The starting design was a 69-residue helical minibinder set against a type II toxin-antitoxin VapC family toxin from Filimonas effusa. All structures and outcomes here were predicted by computation, and none was measured.

Target sequence: MKKSIPYTRIIWKGMNRIFVIDTVALINYYNIFFHEKDMLSPNVRNAISKCLDRSYDYFKLIIPSVVFVEIYKNFLRSEEMARKFYYEIFIQLKECEDVEIKPIEQEIVSLLLDVDSERTLELHDKIIYASAVQMECTLITNDPKIIKANKRDKFIPEILF

Starting binder sequence: PSPEERYRIARTQAVRQLLRANRPLRDAEGGSPEEARRARARARRLHRRLARRFPDSRAIRRFGERNLQ

The two are predicted to dock like this:
Amino acid sequence: MKKSIPYTRIIWKGMNRIFVIDTVALINYYNIFFHEKDMLSPNVRNAISKCLDRSYDYFKLIIPSVVFVEIYKNFLRSEEMARKFYYEIFIQLKECEDVEIKPIEQEIVSLLLDVDSERTLELHDKIIYASAVQMECTLITNDPKIIKANKRDKFIPEILF
Amino acid sequence: PSPEERYRIARTQAVRQLLRANRPLRDAEGGSPEEARRARARARRLHRRLARRFPDSRAIRRFGERNLQ
């Protein structure tokens, strides 16, 4: 199985499925841990599962690092819960070969100047959206504000949920 | 930087140019037909150049398909 970068991009046009995921979608995927409803479509849930299962080629998940900051801020109510999240979920994602925890690079900072020029998104959502733009990946989100910003920016990433 | 990183940086800069070109296109929607023609002509020239440099870019292709036909 190849994780090689240049060929993956070329094959990408017809065969590879690479996804950037937002915070709510990741929470929904781990609905049991968070005591939340799973509102993901069956096809999207299956695609995420294939990204996490090393037996599937051509499925990759990109998690912008800001997603974990938002989870810590808004969804982890105690230090005990935060430690459980770290060891039960974060470590598992970090060790998954087909998962990339994506940092906020210089290209993301520069993209913030040009995506969502009407400034409708909160900063963490803007960073998530910009990550999908940079990587030219499908963005897994149901956030109406992100969907509207993408429409104004002329539908650069594809949206699924 | 690696060749892959240099490619990604350059591609991102191209997408930013297209995003910046979006404002004149939107402004021309409320303007005269001649202003709209000029804005589209400028955007088509930019898109043609960027599509040639980045033939594999889905973002650049989608921008052309959605906005410049």

The binder's helix 1 lay along a largely acidic face of the target. Its R8, R11, R16, R20 and R26 formed salt bridges with target E105, E136, D114 and E118, while I9, T12 and L19 supplied packing and N22 reached the backbone of target R152. Binder S57, in a loop, and the start of helix 3 gathered around target E136, and the rest of that helix ran past the target's K154 to I156 loop. Each mutant carried one edit and was compared with the template, meaning the best design up to that point.

## Mutant 1: R58->W

In the R58->W mutant, predicted binding was far weaker than in the template. R58, at the start of helix 3, had hydrogen-bonded to target E136 through its backbone, and with tryptophan there the binder could not be placed reliably. That bond needs no particular side chain, so added bulk or the loss of charge near an acidic surface may have been responsible.

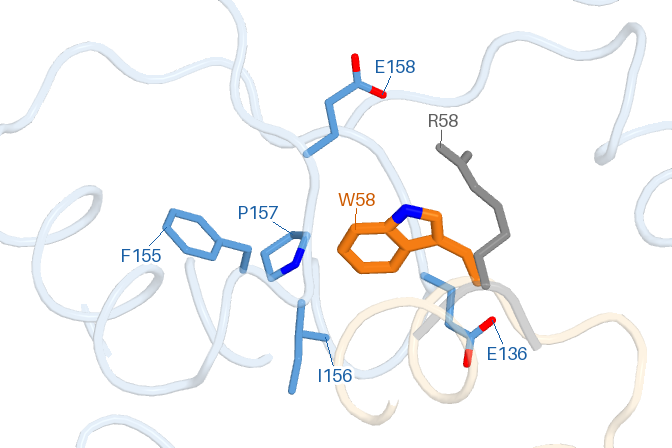
R58->W overlaid on the template's pose near target E136, F155 and E158, with the old side chain gray, the new one orange and target residues blue. Here and below, any dashes link polar atoms that lie close in one sampled model; only those that persist from model to model count as bonds in the text.

## Mutant 2: L19->A

The predicted verdict on L19->A was reduced binding. From helix 1, leucine had reached target D114, V115, D153 and I156, whereas alanine touched only D114 and F155. A methyl group probably left this partly hydrophobic hollow underfilled, despite new packing by binder R58 and R66.

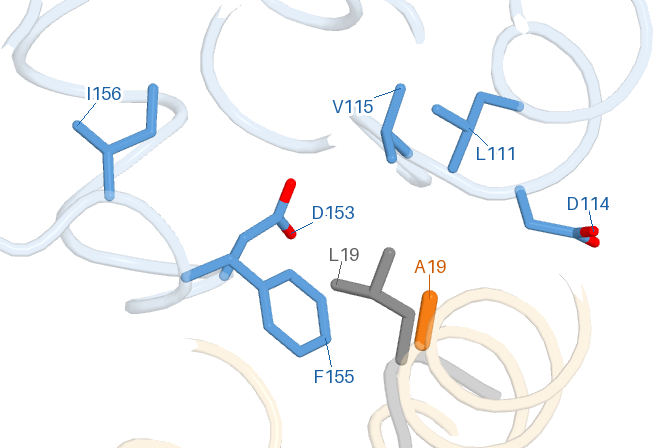
L19->A with target D114, V115, D153, F155 and I156.

## Mutant 3: A59->N

After A59->N, the computed affinity was higher. Alanine, early in helix 3, had merely rested against target E136. Asparagine hydrogen-bonded to E136 through both side chain and backbone, bonded to the backbone of target V133 and touched F155. A small polar group seems to have satisfied partners that a methyl could not. Meanwhile binder N22 moved its hydrogen bond from the backbone of target R152 to that of D153. This mutant became the template.

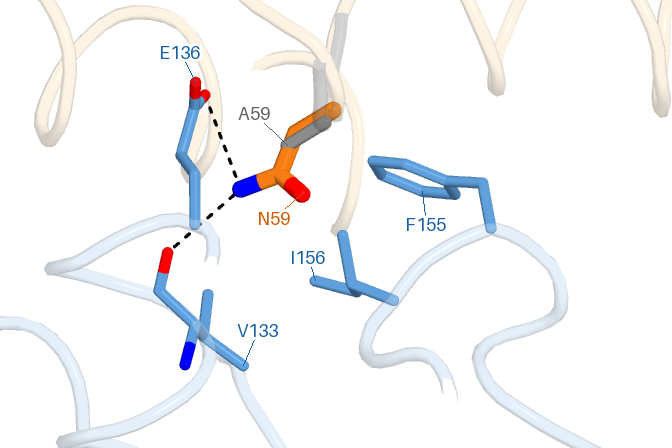
A59->N with target V133, E136, F155 and I156.

## Mutant 4: L19->R

With L19->R, the modelled association was much weaker than the template's. Leucine had sat among target D114, V115, D153 and F155, and arginine gave no dependable pose. The two aspartates might seem to invite a positive charge, but together with the alanine result this suggested a site needing a nonpolar side chain of about leucine's size.

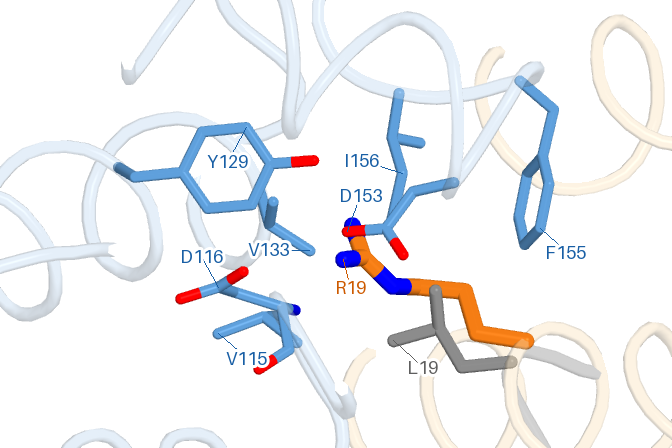
L19->R overlaid on the template's pose near target V115, D153, F155 and I156.

## Mutant 5: R11->W

For R11->W, the prediction was sharply reduced binding. This helix 1 arginine had formed a salt bridge with target E136 and a hydrogen bond to the backbone of Q134. Tryptophan lay against both residues but made neither bond, so surface contact was apparently a poor substitute for the charged group.

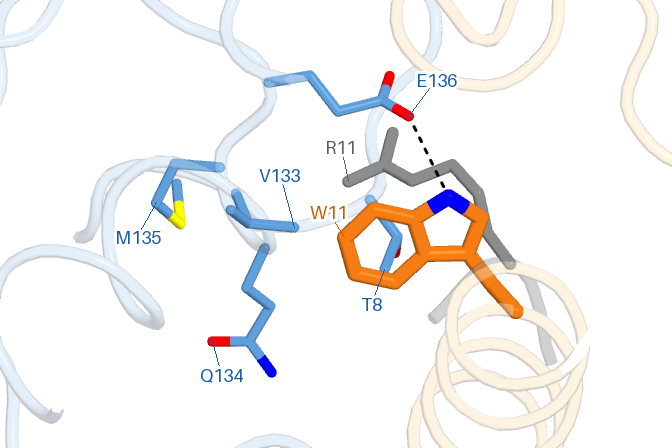
R11->W with target Q134, M135 and E136.

## Mutant 6: F63->Y

After F63->Y, the expected affinity was lower. Both rings leaned from helix 3 onto target F155, and nothing else changed, so the contacts did not explain the drop. The added hydroxyl may have been awkward to accommodate without a partner.

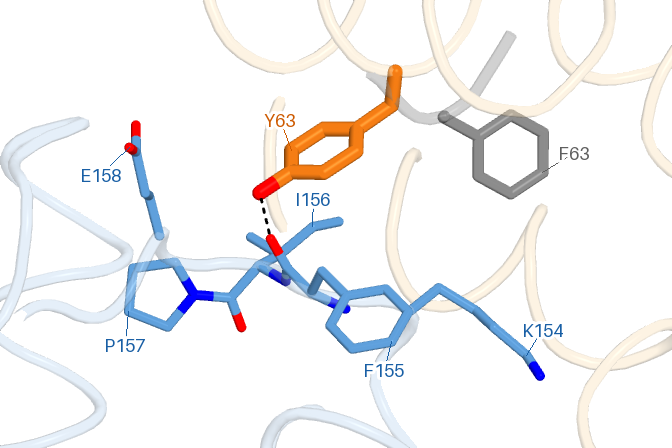
F63->Y beside the target loop from K154 to E158.

## Mutant 7: R62->Y

The R62->Y mutant was predicted to bind less tightly than the template. In helix 3, R62 had only grazed target F155 through E158. Tyrosine settled against F155 and E158, while binder L18 lost touch with F155. Giving up a positive charge near E158 plausibly cost more than the ring returned.

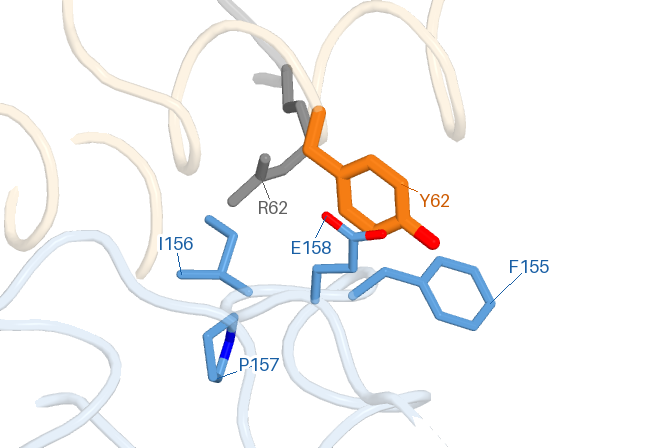
R62->Y with target F155, I156, P157 and E158.

## Mutant 8: R16->F

The computed verdict on R16->F was a large loss of binding. From the middle of helix 1, arginine had paired with target D114, hydrogen-bonded to the backbone of S110 and lain against L111. Phenylalanine found hydrophobic company in target L111, V115 and V133 but made neither polar link. Binder R11 also lost its salt bridge and hydrogen bond, suggesting that the disturbance spread along the helix.

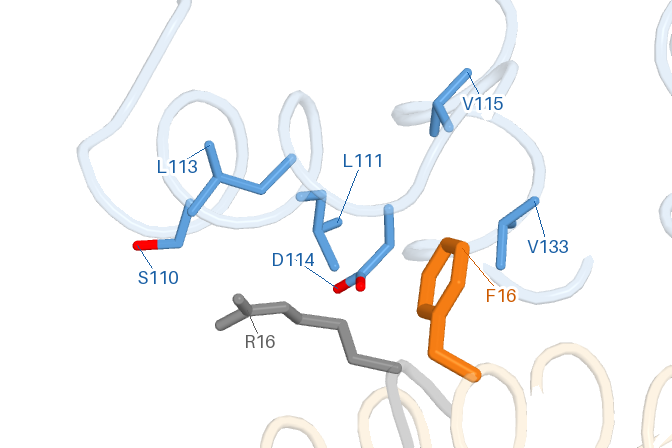
R16->F with target S110, L111, D114, V115 and V133.

## Mutant 9: T12->S

After T12->S, the modelled affinity fell. Threonine in helix 1 had rested on target L111, whereas serine, lacking the methyl, hydrogen-bonded to target E107 instead. That small hydrophobic contact may have been worth more than the new bond, although several other contacts shifted too.

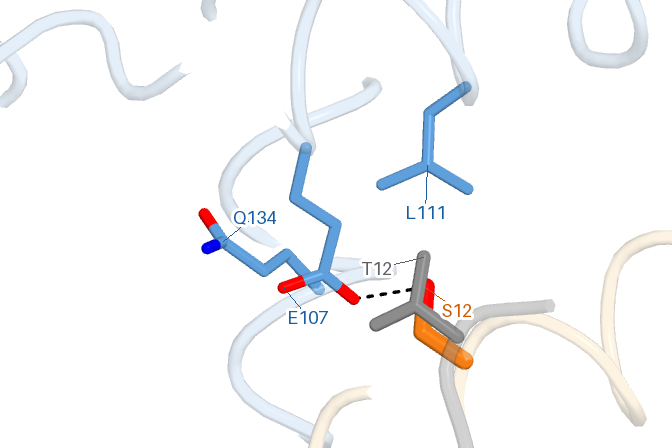
T12->S with target E107, L111 and Q134.

## Mutant 10: R23->K

In the R23->K mutant, predicted binding was about as strong as in the template, which was retained. Neither side chain at this helix 1 position held a lasting contact with the target, and the charge was conserved. Binder R11 lost its bond to target Q134, and L18 and L19 left target F155, while new polar contacts appeared elsewhere. Such rearrangements could evidently occur at little net cost.

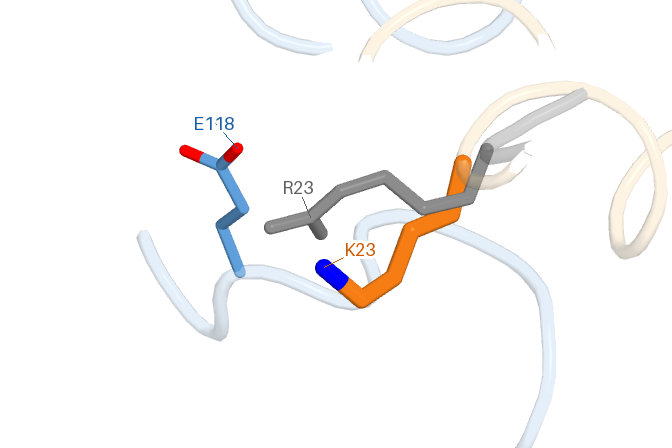
R23->K with target E118.

## Mutant 11: S57->K

The prediction for S57->K was greatly reduced binding. Serine, in the loop before helix 3, had hydrogen-bonded to target E136, and the lysine mutant had no trustworthy pose. Although lysine complements glutamate in charge, it was probably too long for a spot where a short hydroxyl already reached, with binder R11 engaging the same carboxylate.

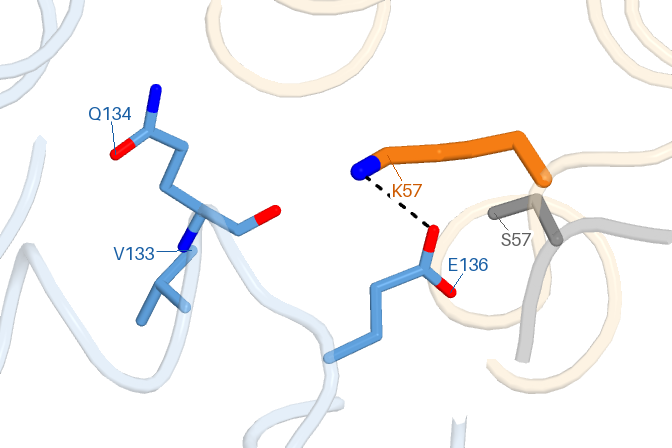
S57->K with target V133, Q134 and E136.

## Mutant 12: N59->T

After N59->T, the computed affinity was essentially the same, and the template kept its asparagine. Threonine preserved both hydrogen bonds to target E136, gave up the one to V133 and touched I156 in place of F155. This pointed to a small neutral donor for E136 as the feature that counted, with the V133 bond dispensable.

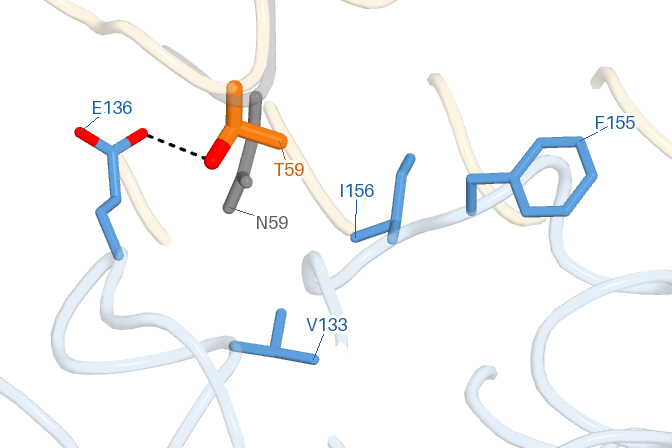
N59->T with target V133, E136, F155 and I156.

## Mutant 13: N59->D

With N59->D, the modelled interaction was far weaker than the template's, and no credible pose emerged. Aspartate has nearly the shape of asparagine, but it cannot donate the hydrogen bonds that the amide had given to target V133 and E136. It would also bring a negative charge up to E136, making repulsion the likely cause.

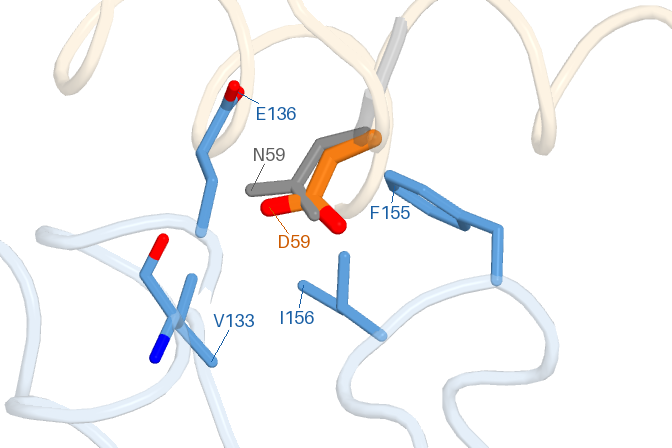
N59->D overlaid on the template's pose near target V133, E136, F155 and I156.

## Mutant 14: E4->Q

The predicted verdict on E4->Q was roughly unchanged binding, so the template stayed. Near the start of helix 1, glutamate had formed a salt bridge with target R9, and glutamine made no persistent contact. An ion pair at the rim, presumably well exposed to water, seems to have contributed little.

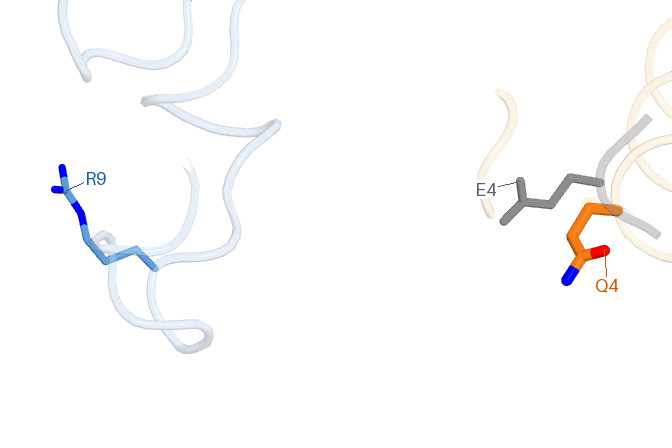
E4->Q with target R9.

## Mutant 15: N59->H

After N59->H, the expected affinity was much lower. Histidine kept the backbone bond to target E136 but lost the side-chain one, bonding instead to the backbone of target A132 and pressing against V133, I156 and P157. The ring was probably too large to serve E136 as asparagine and threonine had, and its extra packing did not compensate.

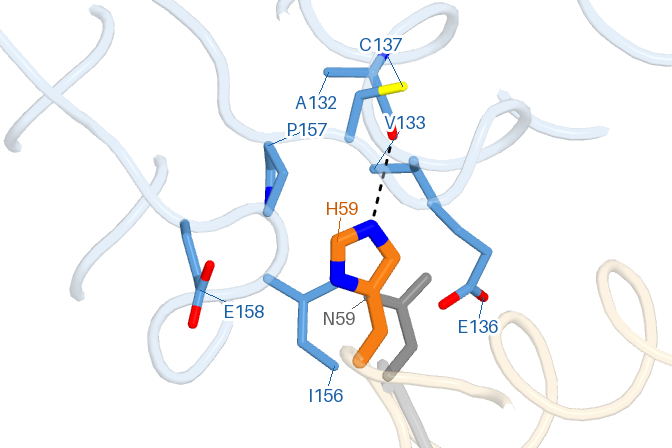
N59->H with target A132, V133, E136, I156 and P157.

## Mutant 16: R11->M

In the R11->M mutant, computed binding was far below the template's. Methionine is long and flexible like arginine, yet it only brushed target E136, with no salt bridge and no hydrogen bond to Q134. As with tryptophan, the missing guanidinium group was the likeliest explanation.

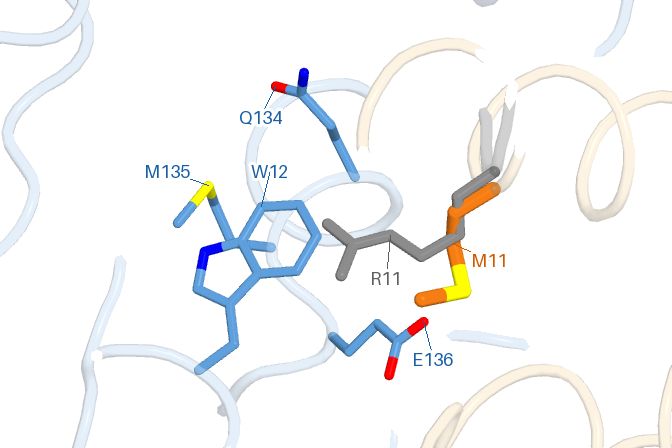
R11->M with target Q134, M135 and E136.

## Mutant 17: R11->N

The modelled verdict on R11->N was severely reduced binding. Asparagine scarcely reached target E136, and binder N59 lost a hydrogen bond to that residue, although binder Y7 gained one. Aromatic, aliphatic and short polar replacements had now all fared badly, which argued that this position needed both reach and positive charge.

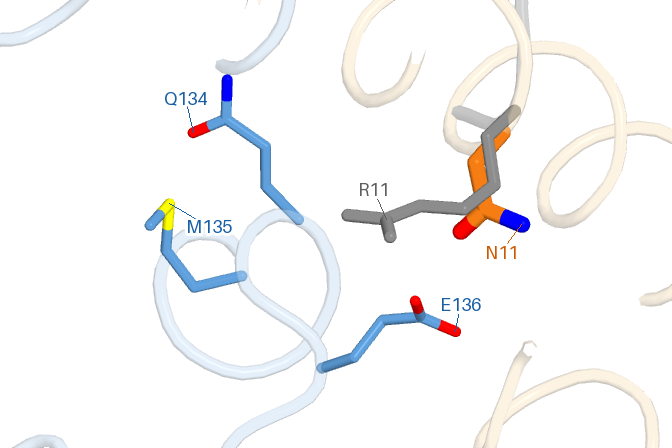
R11->N with target Q134, M135 and E136.

## Mutant 18: V15->L

After V15->L, the predicted affinity dropped steeply. Valine in helix 1 had packed against target F155, whereas leucine lost that contact and only skimmed target V133. Both are hydrophobic, so shape was the probable issue, with the compact, branched valine fitting where the longer leucine could not.

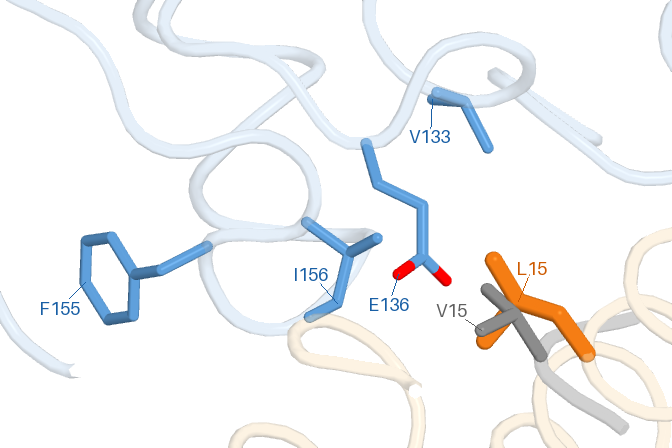
V15->L with target V133, E136, F155 and I156.

## Mutant 19: N22->Q

With N22->Q, the modelled hold on the target was stronger than the template's. Glutamine kept this helix 1 position's hydrogen bond to the backbone of target D153 and added packing against K154 and F155. In helix 3, binder R66 and N67 gained hydrogen bonds to target K154, though N59 left F155. The extra methylene may have helped both helices close around this loop. This mutant became the template.

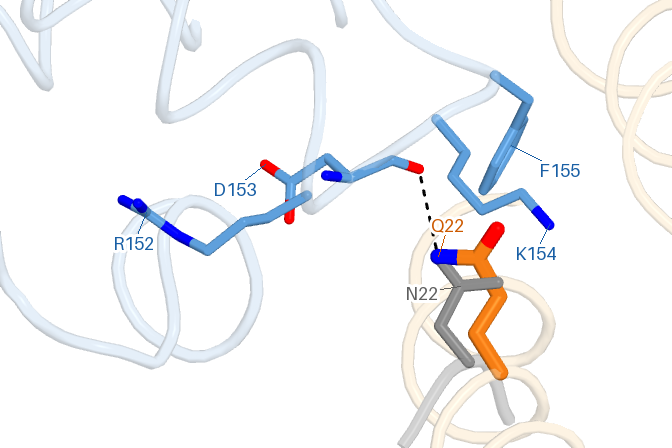
N22->Q with target R152, D153, K154 and F155.

## What this target wants

The best design overall carried A59->N and N22->Q. It had a confidently modelled interface and was predicted to bind far better than the starting design.

Final binder sequence: PSPEERYRIARTQAVRQLLRAQRPLRDAEGGSPEEARRARARARRLHRRLARRFPDSRNIRRFGERNLQ

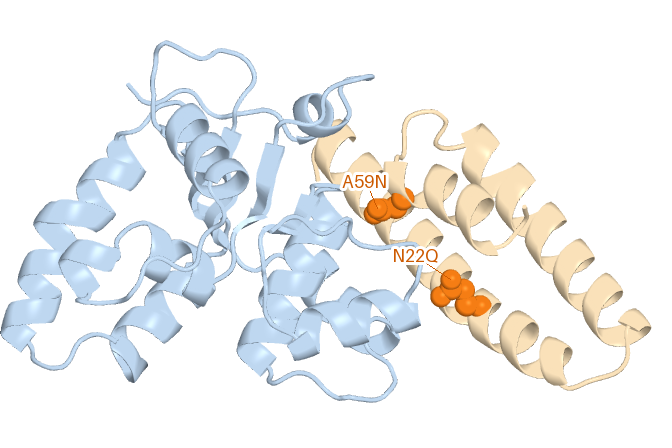
The whole final complex, with the target pale blue, the binder pale orange and the side chains that differ from the start as orange spheres.

The predictions favored arginines facing the target's acidic residues, above all binder R11 at target E136 and R16 at D114. Binder R58 and R62, which both paired with target E158 in the final model, were also better left as arginine than made aromatic. Binder R8 and R20 added salt bridges but were never varied. Around target E136, the preference was for small neutral hydrogen-bond donors, with serine at binder position 57 and asparagine or threonine at 59.

Between these polar anchors, the predictions favored closely fitted packing: binder T12 on target L111, V15 and F63 on target F155, and L19 beside target V115 and I156. Glutamine at binder position 22 suited the target's D153 to F155 loop, while peripheral positions 4 and 23 tolerated conservative edits. The changes to avoid, by these predictions, were trading an interface arginine for a neutral residue, putting an acid or a large side chain at the small positions beside target E136, and altering the size or polarity of the packing residues.